The target was a nuclear transport factor 2 family protein from Actinomycetes.

Target sequence: MSNDNIILRGAASDALSGWTDLWNGELAKAEAICTPDVRIHFGGRTIGEAGDQVSTPSDLAGLIATFRATRPGLLYRVVEAYATADWGYSVWDATMGELHVGGIDTFHFTDGRIAHVYSVTAERPMSTSRRPPGGPG

Starting nanobody, numbered sequentially along the chain: QVQLVESGGGLVQPGGSLRLSCAASGSNIRFMTMGWYRQAPGEQRESVASMTSGGTTNYADSVKGRFTISRDNAKNTVALQMNSLKPEDTAVYYCHARTDIRGLGVDYWGQGTQVTVSS

Computed backbone of the complex, before any changes:
């Protein structure tokens, strides 16, 4: 991972790195980085219900496997991330061929493991602009 | 890759019933939104019924009370029970699956099955 804006701290930083690995297909990471009762909430009418079905790391791995099996070449990368012992966030991009979107996840940690995630997807990548303040940059 | 194969279409008289089935392969439907769409000649394809992975159903107003969508995750199938059929229900019916997680939604369509309601 070569992102200039990653700021990671402590045991929670290991969980955030594992989270990206998990979404990129390292499914065993679900058990390693999540609490046994992990929950994820997706912002979105229909996809939110798929996330609501997740109540264990095995469920989470199964959900991710389902979506990756239909998306050859899907790649997530971190644009920016930060974590404390209890909370964190990750700004991410996803690519598949010419499709390019991004989003934000927020995390609650329990003993260095991911317990709850809120995930919102944007309609465009988070990394495509060099963020000038409202002007040329 | 995900493949969807419909069956159960055919010719039926008004007031009759048909049951459409859709067998999915290449992925597990547990985390998918499954649905049925239809397209009549000269018309746009329209949603008929859908069921989220959590079991929430939605129906077009024109079919409420007459059509029922169901799924069987163990058999990896989805069905559409169509009762009290009308000539206006004549269309090609398509099974639909959607996986939409973290922003890269993908739609899958079956080949379609013809339903013809006429006397």

All structures and outcomes described here were computed by a model, and none was measured.

The first round tested Thr52Arg+Asp100Leu in the binder. Thr52, in CDR2, had hydrogen-bonded to target Glu49, and Asp100, in CDR3, had rested against target Ile47. The binder ended up with weaker predicted binding, so the starting design remained the running best. The variant could not be placed reliably on the target. Arginine might seem to suit a glutamate, and leucine an isoleucine, but either could have disrupted the fit.

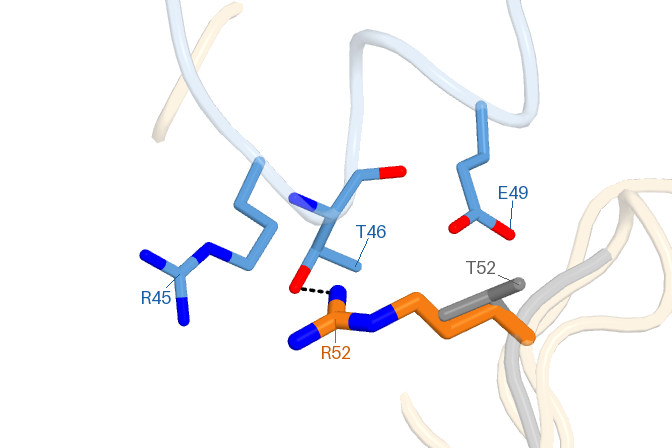
Thr52Arg near target Arg45, Thr46 and Glu49, with the old side chain in gray, the new one in orange and target residues in blue. These views use one predicted model apiece and draw its polar contacts as dashes; some don't hold up in repeat predictions, and the text doesn't count them.

Round 2 tested Asn28Asp+Leu104Phe. Asn28, in CDR1, had grazed target Thr66, while Leu104, in CDR3, had touched target Leu99 and Val101 and formed a backbone hydrogen bond to Arg71. The predicted interface was better than that of the running best, and both replacements were carried forward. Asp28 made a backbone hydrogen bond to Thr66. Phe104 kept the earlier contacts and added target Leu74, Ala94, Thr95 and Met96, suggesting that its ring covered this largely hydrophobic patch more fully.

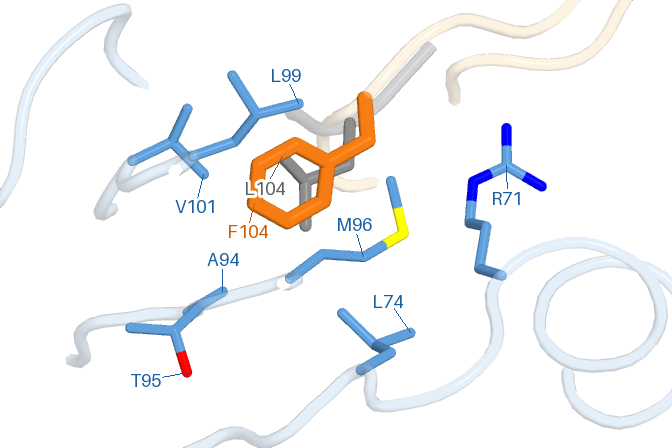
Leu104Phe among target Arg71, Leu74, Ala94, Thr95, Met96, Leu99 and Val101.

Round 3 tested the reversion Asp28Asn, at the residue whose backbone bonded to target Thr66. In the model, the variant behaved as a binder equivalent to the running best, which kept Asp28. Asn28 again only brushed Thr66. The bond therefore appeared dispensable, leaving Phe104 as the likely source of the previous gain.

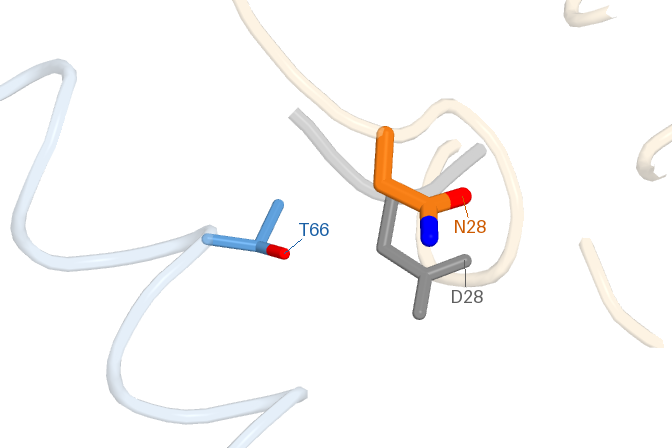
Asp28Asn beside target Thr66.

Round 4 introduced Phe31Gln in CDR1, where the ring had lain against target Gln53, Asp59, Gly62 and Leu63. Predicted binding ended up far worse, and the replacement was dropped. No dependable binding arrangement emerged. A flexible, polar glutamine probably could not substitute for a flat ring on the helix surface exposed around Gly62.

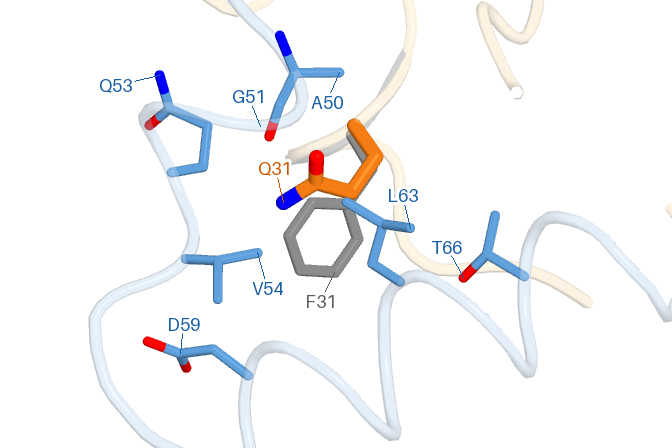
Phe31Gln, with the variant laid onto the earlier design's pose, near target Gln53, Asp59, Leu63 and Thr66.

Round 5 tested Ile101Tyr in CDR3. The isoleucine had sat among target Phe42, Ile47, Leu63 and Phe67. The modelled interface surpassed that of the running best, and the replacement was adopted. Tyr101 contacted target Trp23, Phe42, Ala50, Leu63 and Phe67 and hydrogen-bonded to the backbone of the last two. Binder Gly103 also gained a backbone bond to target Thr121. Tyrosine probably suited this pocket by combining aromatic bulk with a polar group that could find partners there.

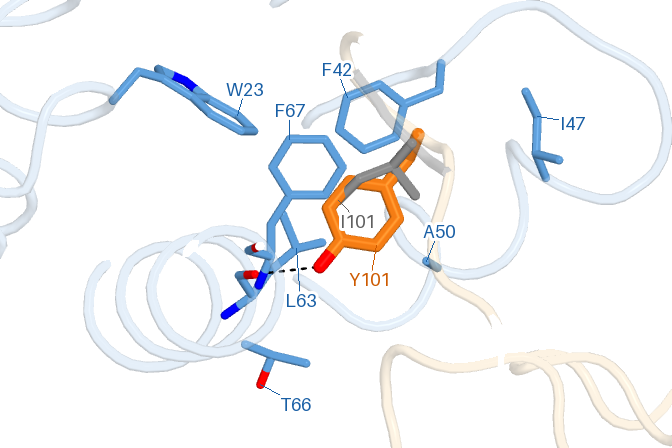
Ile101Tyr among target Trp23, Phe42, Ile47, Ala50, Leu63 and Phe67.

Round 6 combined Ser53Ala+Gly54Ile in CDR2. Ser53 had touched target Glu49 and Ala50 and made a backbone bond to Gln53, while the Gly54 backbone had bonded to Glu49. The variant behaved as a compromised binder in the prediction and was set aside. Ala53 retained only Ala50, and Ile54 leaned on target Glu49 and Asp52. Both backbone bonds disappeared, as did a bond from binder Thr56 to Glu49. Trading polar contacts for hydrocarbon beside acidic residues may have been costly, although neither replacement was tested alone.

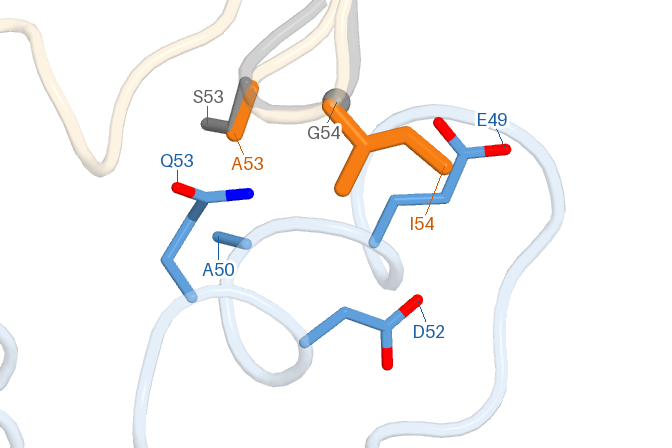
Ser53Ala+Gly54Ile beside target Glu49, Ala50, Asp52 and Gln53.

Round 7 placed Ser27Asp in CDR1, where the serine had made only glancing contact with target Thr66. The binder ended up with much poorer predicted binding, and Ser27 was kept. Asp27 lay more closely against Thr66, binder Arg30 lost contact with target Gln53, and binder Ser53 exchanged packing for hydrogen bonds. These shifts did not explain so large a loss.

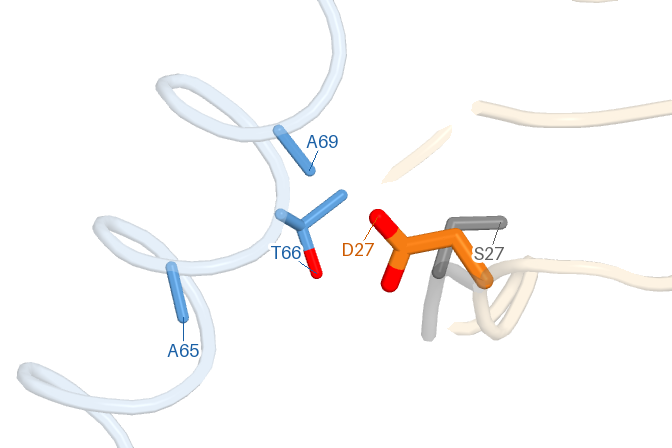
Ser27Asp near target Ala65, Thr66 and Ala69.

Round 8 tested Thr52Val+Gly103Ser. Thr52 had touched target Thr46 and hydrogen-bonded to Glu49, and the Gly103 backbone had bonded to target Thr121. The computed interface was worse than that of the running best, so neither replacement was retained. Val52, lacking a hydroxyl, merely touched Glu49, and binder Gly54 lost its bond to that residue. Ser103 bonded to target Arg71 and Tyr76 instead of Thr121. The new bonds apparently did not compensate, but the loss could not be assigned to either position.

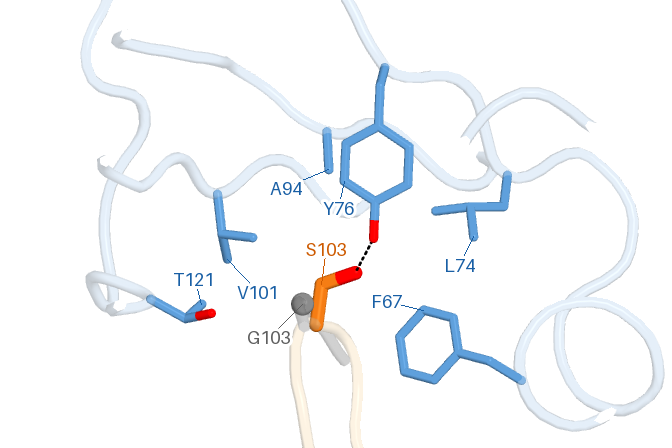
Gly103Ser near target Phe67, Leu74, Tyr76 and Thr121.

Round 9 introduced Tyr108Arg at the end of CDR3, where the tyrosine had rested on target Thr70. The variant behaved as an improved binder in the model and became the running best. Arg108 rested on the same threonine, and binder Ser53 lost its backbone bond to target Gln53. With no new salt bridge or other added contact, the reason for the gain was unclear.

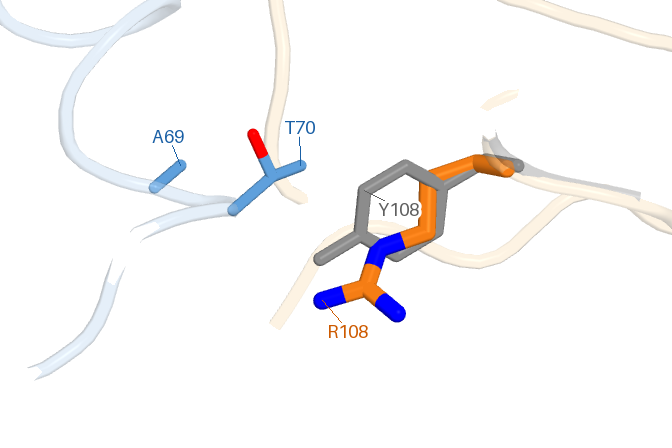
Tyr108Arg beside target Ala69 and Thr70.

Round 10 paired Arg30Asn+Tyr101Ile. Arg30, in CDR1, had touched target Gln53 and formed a salt bridge with Asp59, while Tyr101 had occupied the pocket lined by target Trp23, Phe42 and Phe67. Predicted binding ended up far weaker, and the pair was discarded. The model found no convincing placement. Because earlier designs had docked with Ile101, the missing salt bridge plausibly contributed, although its effect was not isolated.

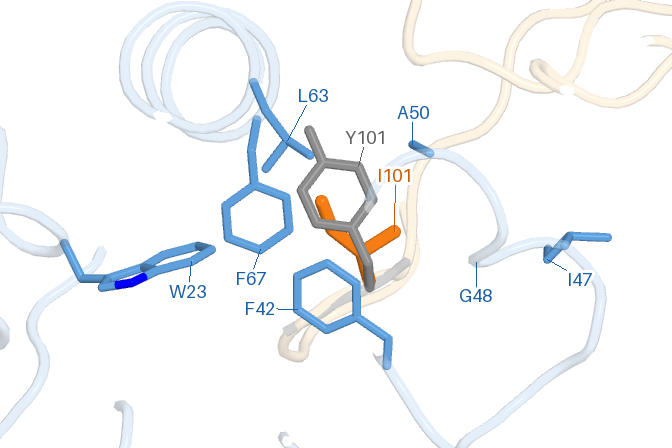
Tyr101Ile among target Trp23, Phe42, Ile47, Leu63 and Phe67.

Round 11 tested Arg30Glu+Tyr101Ala, altering the same salt bridge and pocket residue. The predicted interface fell far below that of the running best, which was retained. The binder's position was again uncertain. Glutamate would be expected to repel target Asp59, and alanine to leave the pocket mostly empty, so either could have been responsible.

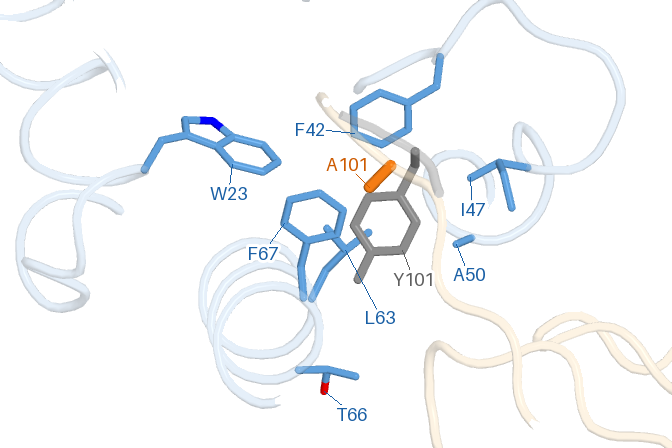
Tyr101Ala among target Trp23, Phe42, Ile47, Leu63 and Phe67.

Round 12 introduced Gly54Asp, at the glycine whose backbone bonded to target Glu49. The variant was predicted to behave as a poorer binder and was not kept. Asp54 lost that bond and brought its negative charge close to Glu49, making repulsion a likely contributor. Binder Asp28, Arg30 and Thr52 also lost contacts, suggesting a wider disturbance.

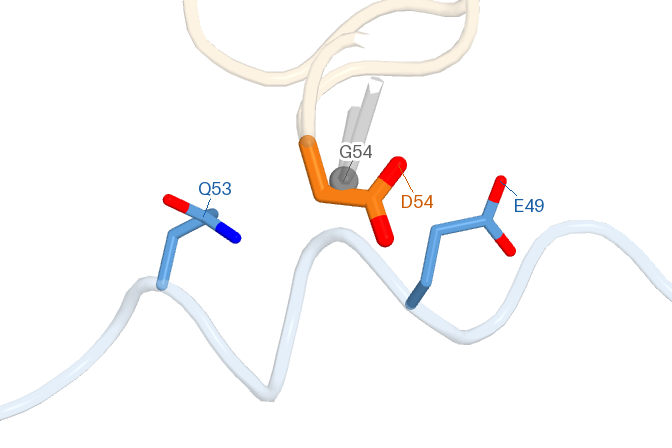
Gly54Asp beside target Glu49 and Gln53.

Round 13 combined Gly103Ala+Phe104Thr. Gly103 had bonded through its backbone to target Thr121, and Phe104 had covered the patch formed by target Leu74, Ala94 to Met96 and Leu99 to Val101. The binder ended up far worse in predicted binding, and both original residues stayed. Ala103 touched target Phe67 but lost the Thr121 bond. Thr104 kept the backbone bond to target Arg71 but packed only against Leu99. Uncovering the patch probably mattered, and the added methyl at position 103 may also have hurt.

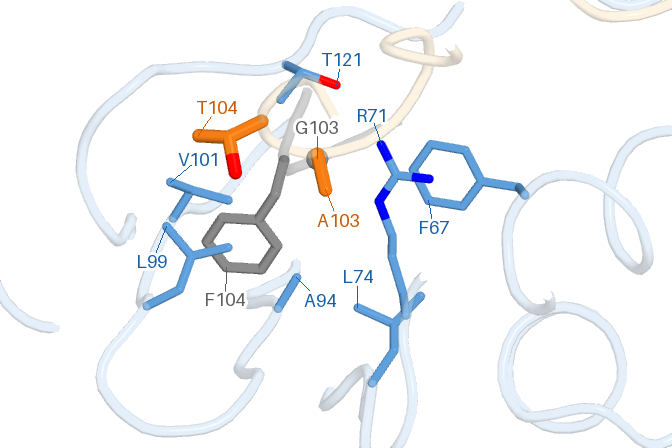
Gly103Ala+Phe104Thr near target Phe67, Arg71, Leu74, Leu99, Val101 and Thr121.

Round 14 tested Gly54His, again at the glycine bonded to target Glu49. The modelled interface was much worse than that of the running best, and the glycine remained. His54 preserved the backbone bond and added a hydrogen bond to target Asp52, while binder Thr52 and Ser53 lost packing against target Thr46 and Ala50, respectively. Since every variant with a side chain here had fared worse, the loop may have depended on glycine's small size or backbone freedom.

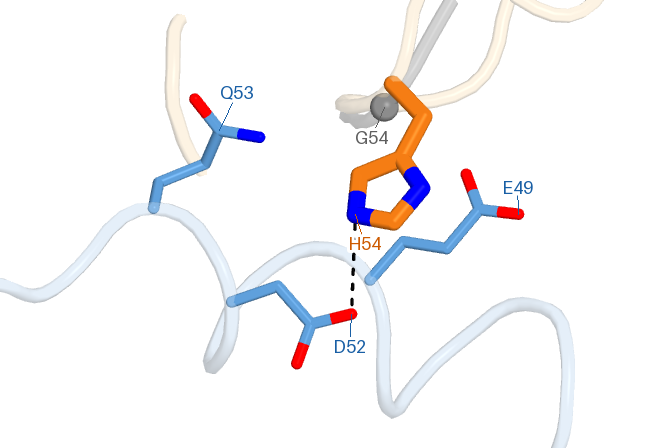
Gly54His beside target Glu49, Asp52 and Gln53.

Round 15 introduced Tyr101Leu. The tyrosine had filled its pocket and bonded to the backbone of target Leu63 and Phe67. In the prediction, the variant behaved as a weakened binder and was not adopted. Leu101 only skimmed target Ile47, Arg71 and Tyr76, and binder Gly103 lost its bond to target Thr121. Hydrophobicity alone apparently could not match the reach and hydrogen bonding of tyrosine.

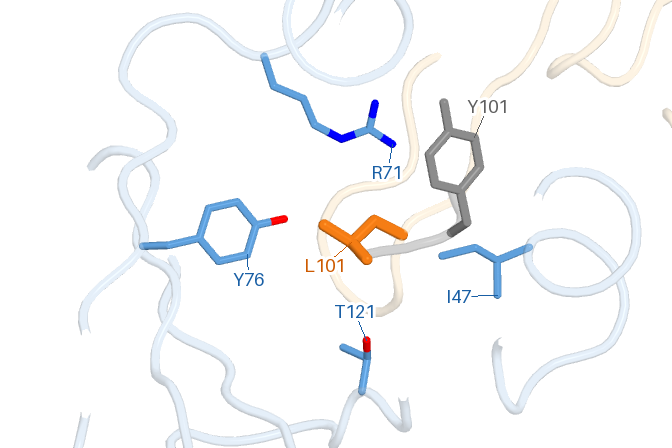
Tyr101Leu, with the old binder laid onto the new pose, near target Ile47, Arg71, Tyr76 and Thr121.

The best design overall came from round 9 and carried Asn28Asp+Ile101Tyr+Leu104Phe+Tyr108Arg. It was predicted to bind far better than the starting nanobody, with a confidently modelled interface.

Final sequence: QVQLVESGGGLVQPGGSLRLSCAASGSDIRFMTMGWYRQAPGEQRESVASMTSGGTTNYADSVKGRFTISRDNAKNTVALQMNSLKPEDTAVYYCHARTDYRGFGVDRWGQGTQVTVSS

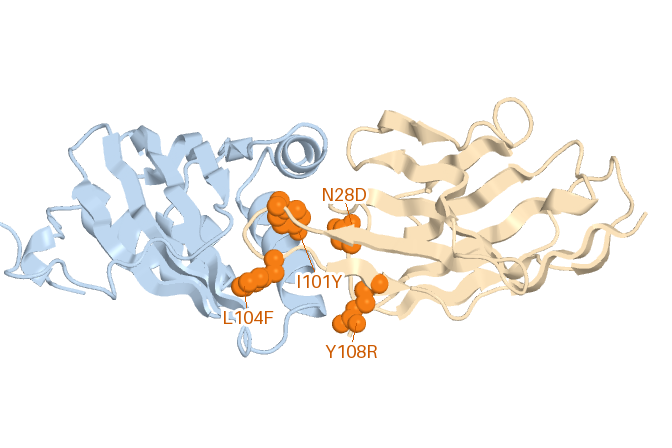
The whole final complex, with the target in pale blue, the binder in pale orange and side chains that differ from the start as orange spheres.

The predictions favored aromatic side chains at three binder positions. These were Tyr101 in the pocket of target Trp23, Phe42, Leu63 and Phe67, Phe104 on the patch around target Leu74, Met96 and Val101, and Phe31 against target Gly62 and Leu63. Binder Arg102, never varied, also packed against target Trp23, Phe42, Tyr76 and Trp92 and formed a salt bridge with Asp105. The favored designs kept Arg30 opposite target Asp59 and small hydroxyl side chains at binder positions 52 and 53 near target Glu49, although these were changed only in pairs with other replacements. Arginine was preferred to tyrosine at binder position 108, while position 28 accepted aspartate or asparagine.

The predictions argued against smaller or non-aromatic residues at the three aromatic positions, aspartate at binder position 27, and side chains in place of Gly54 or, less certainly, Gly103. Added hydrogen bonds alone did not reliably signal better predicted binding, and the best-explained gains came from fitting aromatic rings to the target's hydrophobic surfaces.